Antibody Changes at the Surface of a START-like Domain

The target was a START-like domain-containing protein from Bacteroidota, possibly a single domain of it. The site spanned helices, strands and loops, and mixed many acidic side chains with several aromatic ones.

Target sequence: MDRKKFKVEFLFRASPKIVYSFLSTPDNLTRWFCDDCNLVDGQFSFDWEGNEEIAFLLESQEDSYLRLQWEDFPDEYLEYKMSRSEVTAETILEITAFCDEDEVEEEKDFWATQMESLRRAMGG

Starting antibody Fv: VH: QVQLVQSGAEVKKPGASVKVSCKAFGYTFTIHFIHWVRQAPGQGLEWVGWINPITGNTNYAQKFQGRVTMTRDTSISTAYMELSRLRSDDTAVYYCARTSGRLRPLSIWGQGTMVTVSS VL: DIQMTQSPSSVSASVGDRVTIACRASESVSRSLNWYQQRPGKAPQLLIYAVSKLASGVPSRFSGSGSGTDFTLTINSLQPEDFATYYCQQHKQGLMTFGGGTKLEIK

Co-folded model of the target and the binder:
Amino acid sequence: MDRKKFKVEFLFRASPKIVYSFLSTPDNLTRWFCDDCNLVDGQFSFDWEGNEEIAFLLESQEDSYLRLQWEDFPDEYLEYKMSRSEVTAETILEITAFCDEDEVEEEKDFWATQMESLRRAMGG
Amino acid sequence: QVQLVQSGAEVKKPGASVKVSCKAFGYTFTIHFIHWVRQAPGQGLEWVGWINPITGNTNYAQKFQGRVTMTRDTSISTAYMELSRLRSDDTAVYYCARTSGRLRPLSIWGQGTMVTVSS
Amino acid sequence: DIQMTQSPSSVSASVGDRVTIACRASESVSRSLNWYQQRPGKAPQLLIYAVSKLASGVPSRFSGSGSGTDFTLTINSLQPEDFATYYCQQHKQGLMTFGGGTKLEIK
Repeated sequence: MDRKKFKVEFLFRASPKIVYSFLSTPDNLTRWFCDDCNLVDGQFSFDWEGNEEIAFLLESQEDSYLRLQWEDFPDEYLEYKMSRSEVTAETILEITAFCDEDEVEEEKDFWATQMESLRRAMGG
Repeated sequence: QVQLVQSGAEVKKPGASVKVSCKAFGYTFTIHFIHWVRQAPGQGLEWVGWINPITGNTNYAQKFQGRVTMTRDTSISTAYMELSRLRSDDTAVYYCARTSGRLRPLSIWGQGTMVTVSS
Repeated sequence: DIQMTQSPSSVSASVGDRVTIACRASESVSRSLNWYQQRPGKAPQLLIYAVSKLASGVPSRFSGSGSGTDFTLTINSLQPEDFATYYCQQHKQGLMTFGGGTKLEIK
């Protein structure tokens, strides 16, 4: 099964600075992404109900960009890119991720759910 | 404290419909998909489908297409599964279950609802 | 639809034994393969996910392995609480299919 890179975009009223902080700091990640989180020496540990997932922070640029590599899928990454809409002044969050070629629509649906959780954590 | 609590047992006649509820506690209902899995007496597990609580989008196993409808009411954190034109071989325990994390296993299960279809 | 074939359908074993349960997919499921344990009269519980990752609270005597189409659950040194039914499950394409189950009984 071929792995396919895909992109999805979401709009937020919060600034890129605020969005970046909710994607990059353990205290904020536990408000929407996972139950518990640690970041030590560029290594994230995410926990869901006691089930731990490890990711390596490959690259970041404050308020604009993050790329994570999953320990168990080392040829793949999760990337967040933030910019401002010229029209609405909203934050555009572009997410790049990988999935099996035949699961792209399911994965986009998953991310829509995750982004609703993020939106609620940021206050709306 | 995360849990799924299902409605009580049901007895139905062939040709009727049944609607089972699954109420979520201890987490934000809309951020996790709800799956339905059934188990006939003495048999294995059979996936029925899922619902995305945010969008209301559903995906059903081919066997149930045309007979199952999954809905939710986000105001009360409750998912529903309705199965119509019941047959005796629909007699089963119906479970709701929730995925967790990025790899999305079914990590939280309801207690099950026994549905008996008898003439 | 991806078919999941589980073998054996039942196994009789003693406390302390090592048991291996096989699960075969009709086509590649990549790493989208989970194992569940179900005790009589109870809802299933997650045991192993993503082929080999132990769920929280699962003892290290359980292990999962395999890839693509062929997967194995191994229980080393069976304990009395391990006598249950075990199911593999794939979740490709937003669809889920369970294996037929393996009932592990005390000898």

All structures and binding changes were predicted by computation, and none was confirmed by measurement. Numbering is sequential along each chain. Antibody residues are marked heavy or light, and all others belong to the target.

1. The first candidate changed light glutamine 93 to glycine in CDR-L3. The glutamine had hydrogen-bonded to Asp102 and rested against it and Glu103. All told, the variant was predicted to bind no differently from the start, and it was set aside. Glycine kept a backbone hydrogen bond to Glu103, suggesting that the side chain added little.

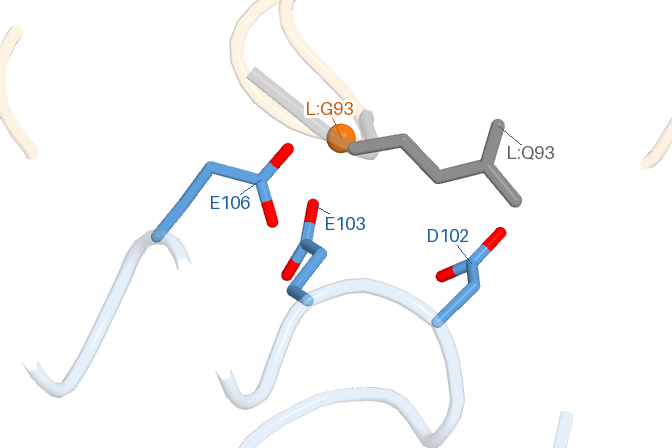
Light glutamine 93 to glycine, with the old side chain gray, the new residue orange, and target Asp102, Glu103 and Glu106 blue. The close-ups each come from a single predicted structure, whose polar contacts are dashed; the text counts only contacts that most of the models share.

2. Light alanine 55 to threonine, in CDR-L2, came with light glutamine 93 to tyrosine. The alanine had grazed Asn51, while the glutamine met Asp102 and Glu103. Against the starting design, the computed outcome was flat, and neither change was kept. Threonine still only grazed Asn51. Tyrosine gave up the Asp102 hydrogen bond and reached Glu106, apparently an even trade.

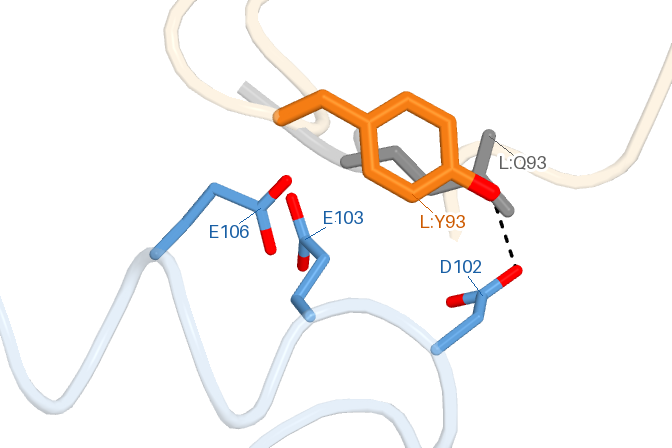
Light glutamine 93 to tyrosine beside target Asp102, Glu103 and Glu106.

3. Heavy isoleucine 31 to lysine, at a CDR-H1 position touching Ser117, was paired with light glutamine 93 to glycine. The modelled interaction lost strength, so the starting design stayed. Lysine hydrogen-bonded to the Trp32 backbone, while light Lys92 lost its salt bridge to Asp102. Since the glycine alone had been neutral, the lysine or the pairing probably carried the cost in this setting.

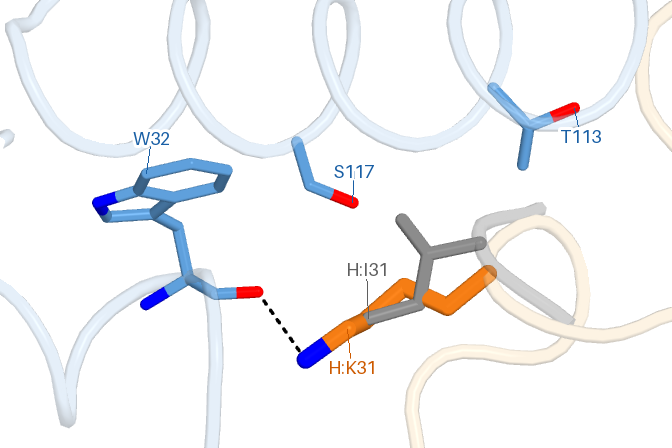
Heavy isoleucine 31 to lysine beside target Trp32, Thr113 and Ser117.

4. In CDR-H3, heavy arginine 102 to glycine accompanied heavy serine 107 to phenylalanine. The arginine had formed salt bridges with Glu53 and Asp72 and lain against Trp70, and the serine had hydrogen-bonded to Glu49. The variant was predicted to bind far more weakly and was dropped. It could not be placed reliably on the target, so its contacts were unknown. Stripping away a long side chain or crowding in a ring could each have unsettled the loop.

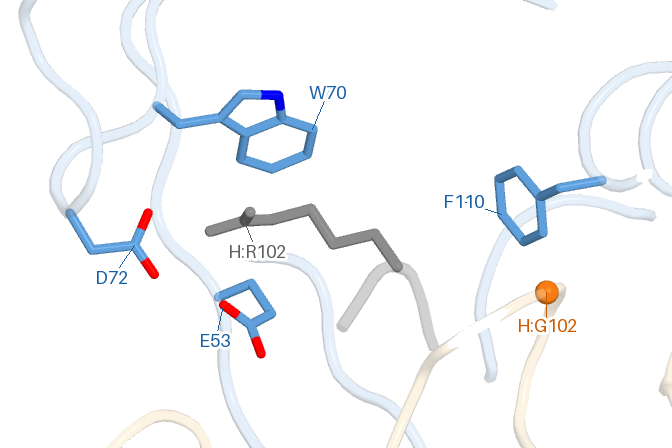
Heavy arginine 102 to glycine, laid onto the earlier design's pose, with target Glu53, Trp70, Asp72 and Phe110.

5. Heavy arginine 104 to leucine replaced a CDR-H3 residue that paired with Glu107 and leaned on Phe110. The computed outcome was negative for binding, and arginine stayed. Leucine still touched Phe110 but could not form the salt bridge, which suggested that the charge mattered.

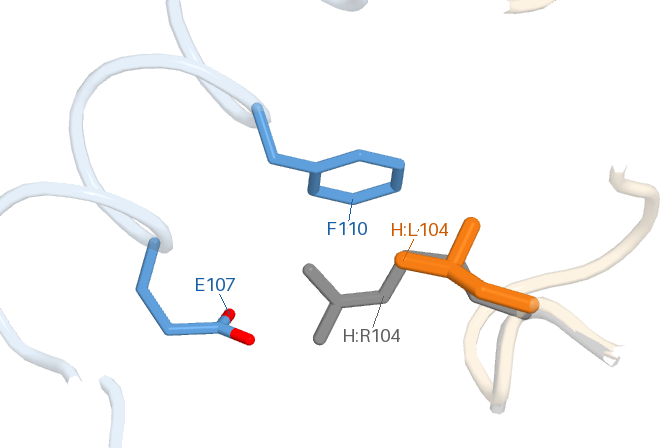
Heavy arginine 104 to leucine beside target Glu107 and Phe110.

6. Heavy isoleucine 54 to asparagine, in CDR-H2, came with light lysine 92 to arginine, in CDR-L3. The isoleucine had touched Thr113 and Glu116, and the lysine had formed salt bridges with Asp100 and Asp102. The predicted interaction gained strength, making this the best design so far. Asparagine hydrogen-bonded to Thr113, and arginine lay against Met1 and Asp100. Elsewhere, heavy Trp50 and light His91 engaged Glu106, and heavy Asn57 bonded to Asp109. A better polar fit along the helix may have helped, though neither change could be credited alone.

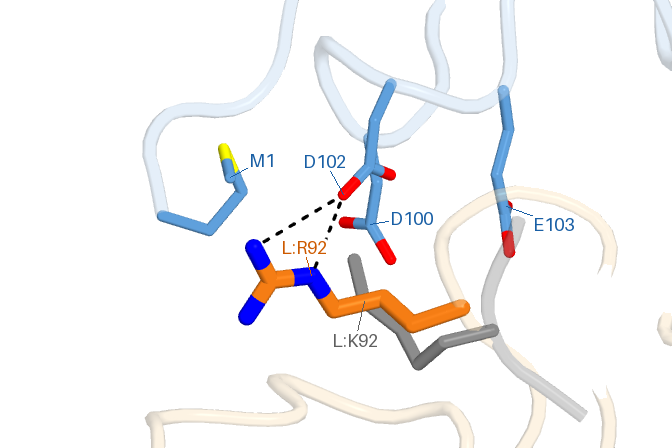
Light lysine 92 to arginine beside target Met1, Asp100, Asp102 and Glu103.

7. Light histidine 91 to asparagine altered the CDR-L3 residue now hydrogen-bonded to Glu106. All told, the variant was expected to bind more weakly than candidate 6, and it was dropped. Asparagine made no lasting contact, probably because it was too short to reach the carboxylate.

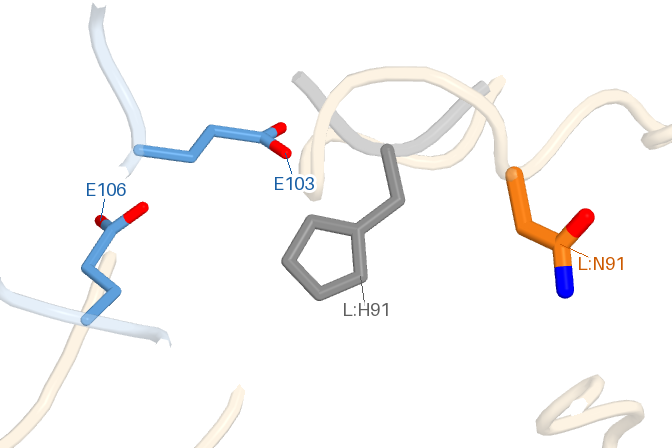
Light histidine 91 to asparagine beside target Glu103 and Glu106.

8. Light tyrosine 49 to lysine, in the framework, was combined with light arginine 92 to tyrosine. The old tyrosine had rested on Asn51, and the arginine on Met1 and Asp100. Against the best design so far, the computed outcome was strongly negative, and both were discarded. Lysine formed a salt bridge with Glu53, but light Lys53 lost its own with Asp72, and the new tyrosine touched only Met1. The losses may have outweighed the new charge pair.

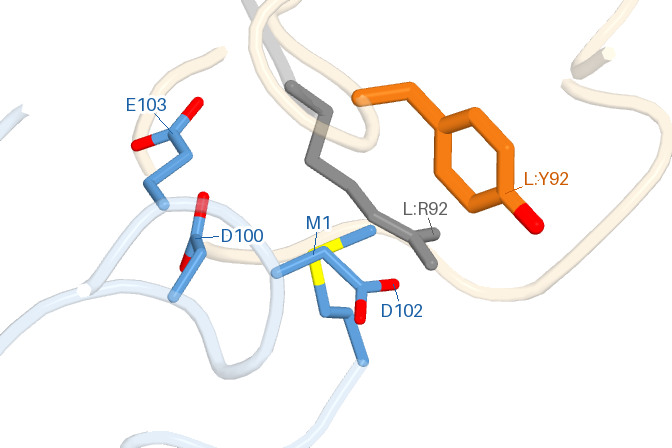
Light arginine 92 to tyrosine beside target Met1, Asp100, Asp102 and Glu103.

9. Heavy arginine 102 to methionine revisited the residue that paired with Glu53 and Asp72 and touched Trp70. The modelled interaction gained strength over candidate 6, and the change was carried forward. Methionine settled among the target's Phe33, Trp70, Phe110 and Trp111, with a backbone hydrogen bond to Glu53. Burying a flexible, nonpolar side chain among these rings was probably worth more than the salt bridges, whose charges must shed water to pair.

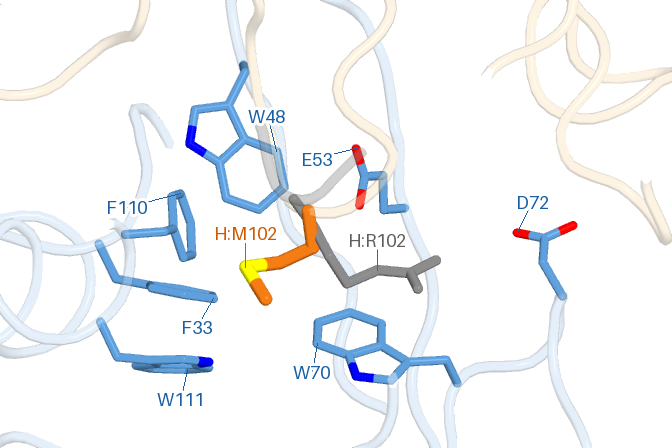
Heavy arginine 102 to methionine with target Phe33, Glu53, Trp70, Asp72, Phe110 and Trp111.

10. Light serine 56 to histidine changed a CDR-L2 residue that touched Gly50 and made a backbone hydrogen bond to Asn51. The variant was predicted to bind no differently from candidate 9 and was not kept. Both contacts persisted, so they seemed to depend little on the side chain.

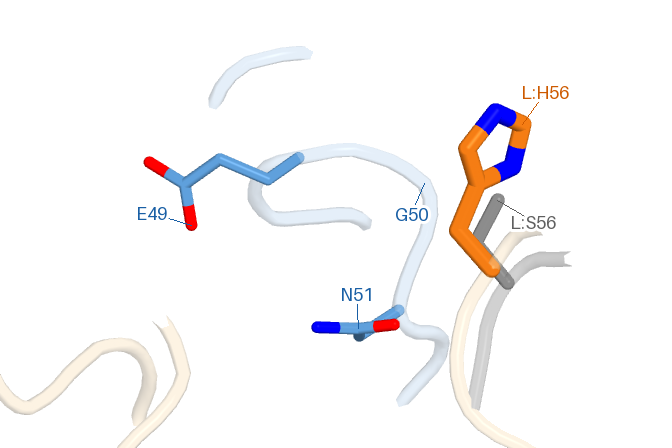
Light serine 56 to histidine beside target Glu49, Gly50 and Asn51.

11. Light arginine 31 to isoleucine replaced a CDR-L1 residue lying against Asp72. The computed outcome was flat for binding, and arginine stayed. Isoleucine touched both Asp72 and Phe73. The arginine had made no salt bridge there, which may explain why its charge was dispensable.

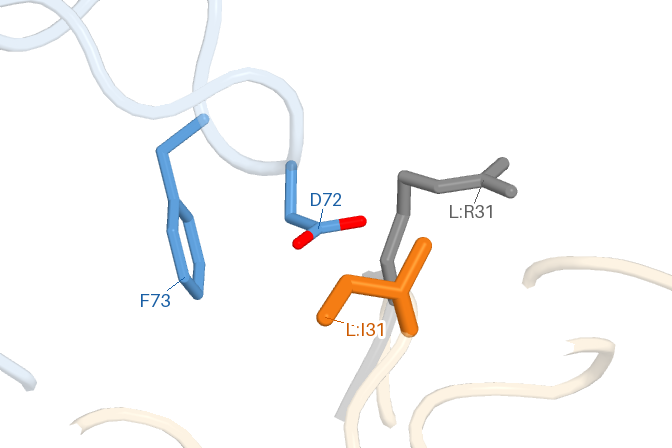
Light arginine 31 to isoleucine beside target Asp72 and Phe73.

12. Heavy glycine 101 to threonine came with heavy leucine 103 to aspartate, both in CDR-H3. The glycine had skimmed Trp48 and Glu53, while the leucine lay against Glu53, Asp72 and Phe73. The predicted interaction lost much of its strength, and candidate 9 stood. Threonine met Trp48 and Asn51, but aspartate put a negative charge near Glu53 and Asp72. Repulsion and lost packing were the likely causes, although the threonine may have contributed.

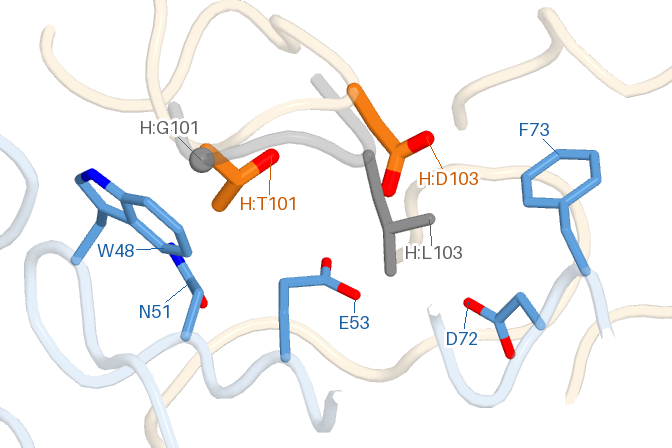
Heavy leucine 103 to aspartate and glycine 101 to threonine with target Trp48, Asn51, Glu53, Asp72 and Phe73.

13. Heavy arginine 104 to methionine returned to the partner of Glu107 and Phe110. All told, the variant was predicted to bind far more weakly, and it was dropped. Methionine found no stable contact, the antibody shifted, and hydrogen bonds to Thr113 and Glu49 disappeared. Together with the leucine result, this suggested that the salt bridge anchored the loop.

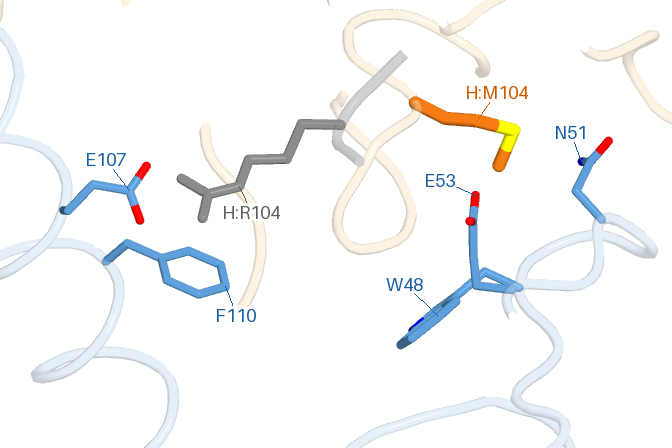
Heavy arginine 104 to methionine with target Trp48, Asn51, Glu53, Glu107 and Phe110.

14. Heavy threonine 55 to tyrosine and heavy asparagine 57 to arginine replaced CDR-H2 residues that both hydrogen-bonded to Asp109. Against the best design so far, computed binding was level, and neither was kept. Tyrosine rested on Asp109 and Ala112, and arginine formed a salt bridge with Asp109, while heavy Asn52 lost its bond to that residue. One way of holding the aspartate had apparently replaced another.

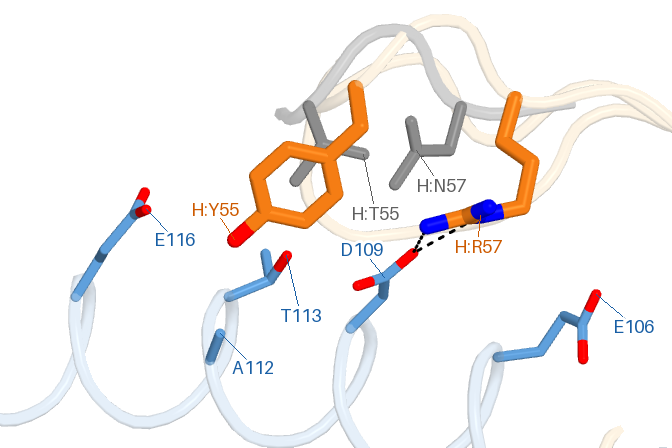
Heavy threonine 55 to tyrosine and asparagine 57 to arginine with target Asp109, Ala112 and Thr113.

15. Light serine 56 to alanine removed a hydroxyl beside Gly50 and Asn51. The modelled interaction kept its strength, and serine stayed. Alanine preserved the packing and the backbone hydrogen bond, as histidine had, again pointing to a mainly backbone role.

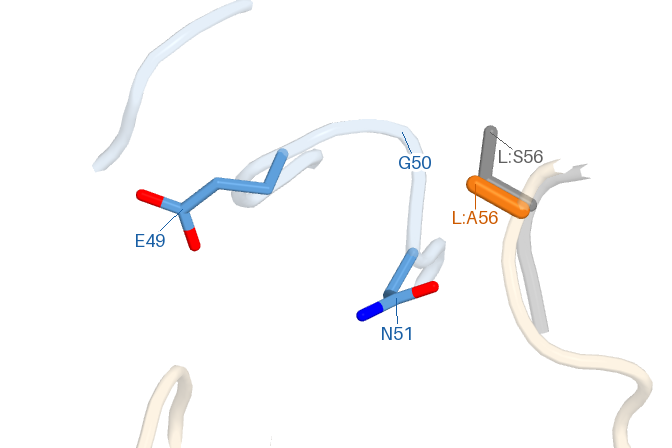
Light serine 56 to alanine beside target Glu49, Gly50 and Asn51.

16. Heavy isoleucine 31 to lysine was paired with light histidine 91 to lysine. By now the isoleucine made a backbone hydrogen bond to Gln114, and the histidine only brushed Glu103. The variant was predicted to bind more strongly than candidate 9, and both changes were carried forward. Heavy Lys31 bonded to the Trp32 backbone, and light Lys91 formed salt bridges with Glu103 and Glu106. Those bridges were a plausible source of the gain, since heavy Lys31 had also appeared in candidate 3, but neither change was tested alone.

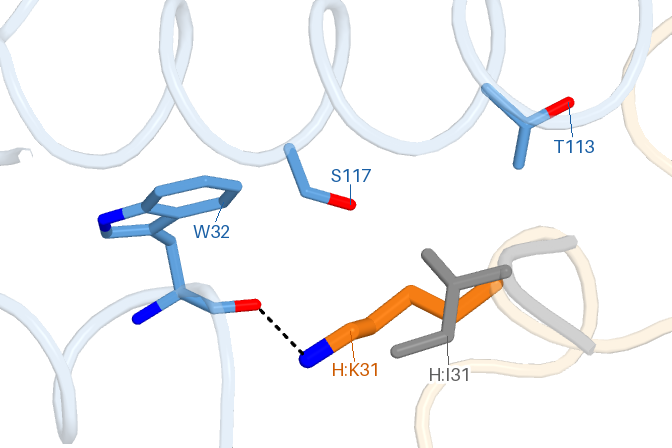
Heavy isoleucine 31 to lysine with target Trp32, Thr113 and Ser117.

17. Heavy serine 100 to phenylalanine replaced a CDR-H3 residue hydrogen-bonded to Glu49. Against candidate 16, the computed outcome was flat, and serine stayed. The ring lay against Trp48 and Asn51, and heavy Ser107 took up a bond to Glu49, but light Lys91 lost its bridge to Glu103. Gains and losses seemed to cancel.

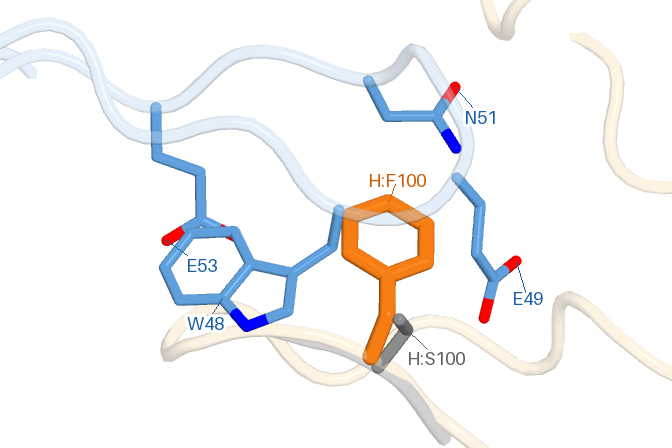
Heavy serine 100 to phenylalanine beside target Trp48, Glu49, Asn51 and Glu53.

Candidate 16 was the best overall and was predicted to bind far better than the start. It carried heavy Lys31, Asn54 and Met102 together with light Lys91 and Arg92.

Final antibody Fv: VH: QVQLVQSGAEVKKPGASVKVSCKAFGYTFTKHFIHWVRQAPGQGLEWVGWINPNTGNTNYAQKFQGRVTMTRDTSISTAYMELSRLRSDDTAVYYCARTSGMLRPLSIWGQGTMVTVSS VL: DIQMTQSPSSVSASVGDRVTIACRASESVSRSLNWYQQRPGKAPQLLIYAVSKLASGVPSRFSGSGSGTDFTLTINSLQPEDFATYYCQQKRQGLMTFGGGTKLEIK

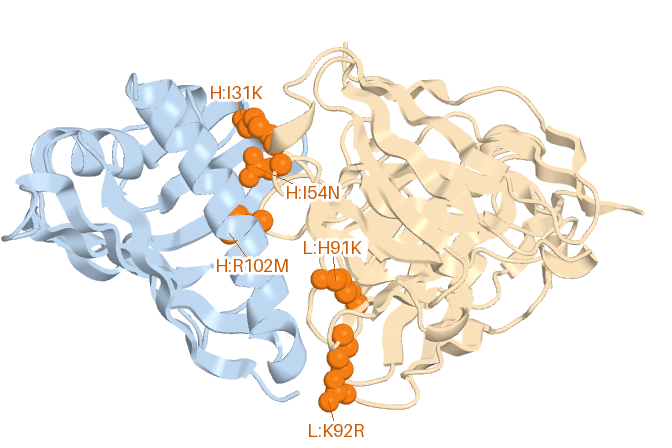
The whole final complex, with the target pale blue, the antibody pale orange, and side chains that differ from the start as orange spheres.

The predictions favored an interface built around CDR-H3: a flexible nonpolar side chain at heavy 102 among the target's aromatic rings, leucine at heavy 103, and arginine at heavy 104 facing Glu107. Around that core, they favored polar CDR-H2 residues bonding to Asp109 and Thr113, and a long, positive side chain at light 91 reaching Glu103 and Glu106, though that evidence came largely from paired changes. Light 31, 56 and 93 and heavy 100 tolerated the single replacements tried. The predictions argued against removing the charge at heavy 104 or shortening light 91 and, less certainly, against an acid at heavy 103 or glycine at heavy 102. Acidic as the site was, positive charge did not suit every position: exchanging arginine for methionine improved predicted binding at heavy 102 and sharply weakened it at heavy 104.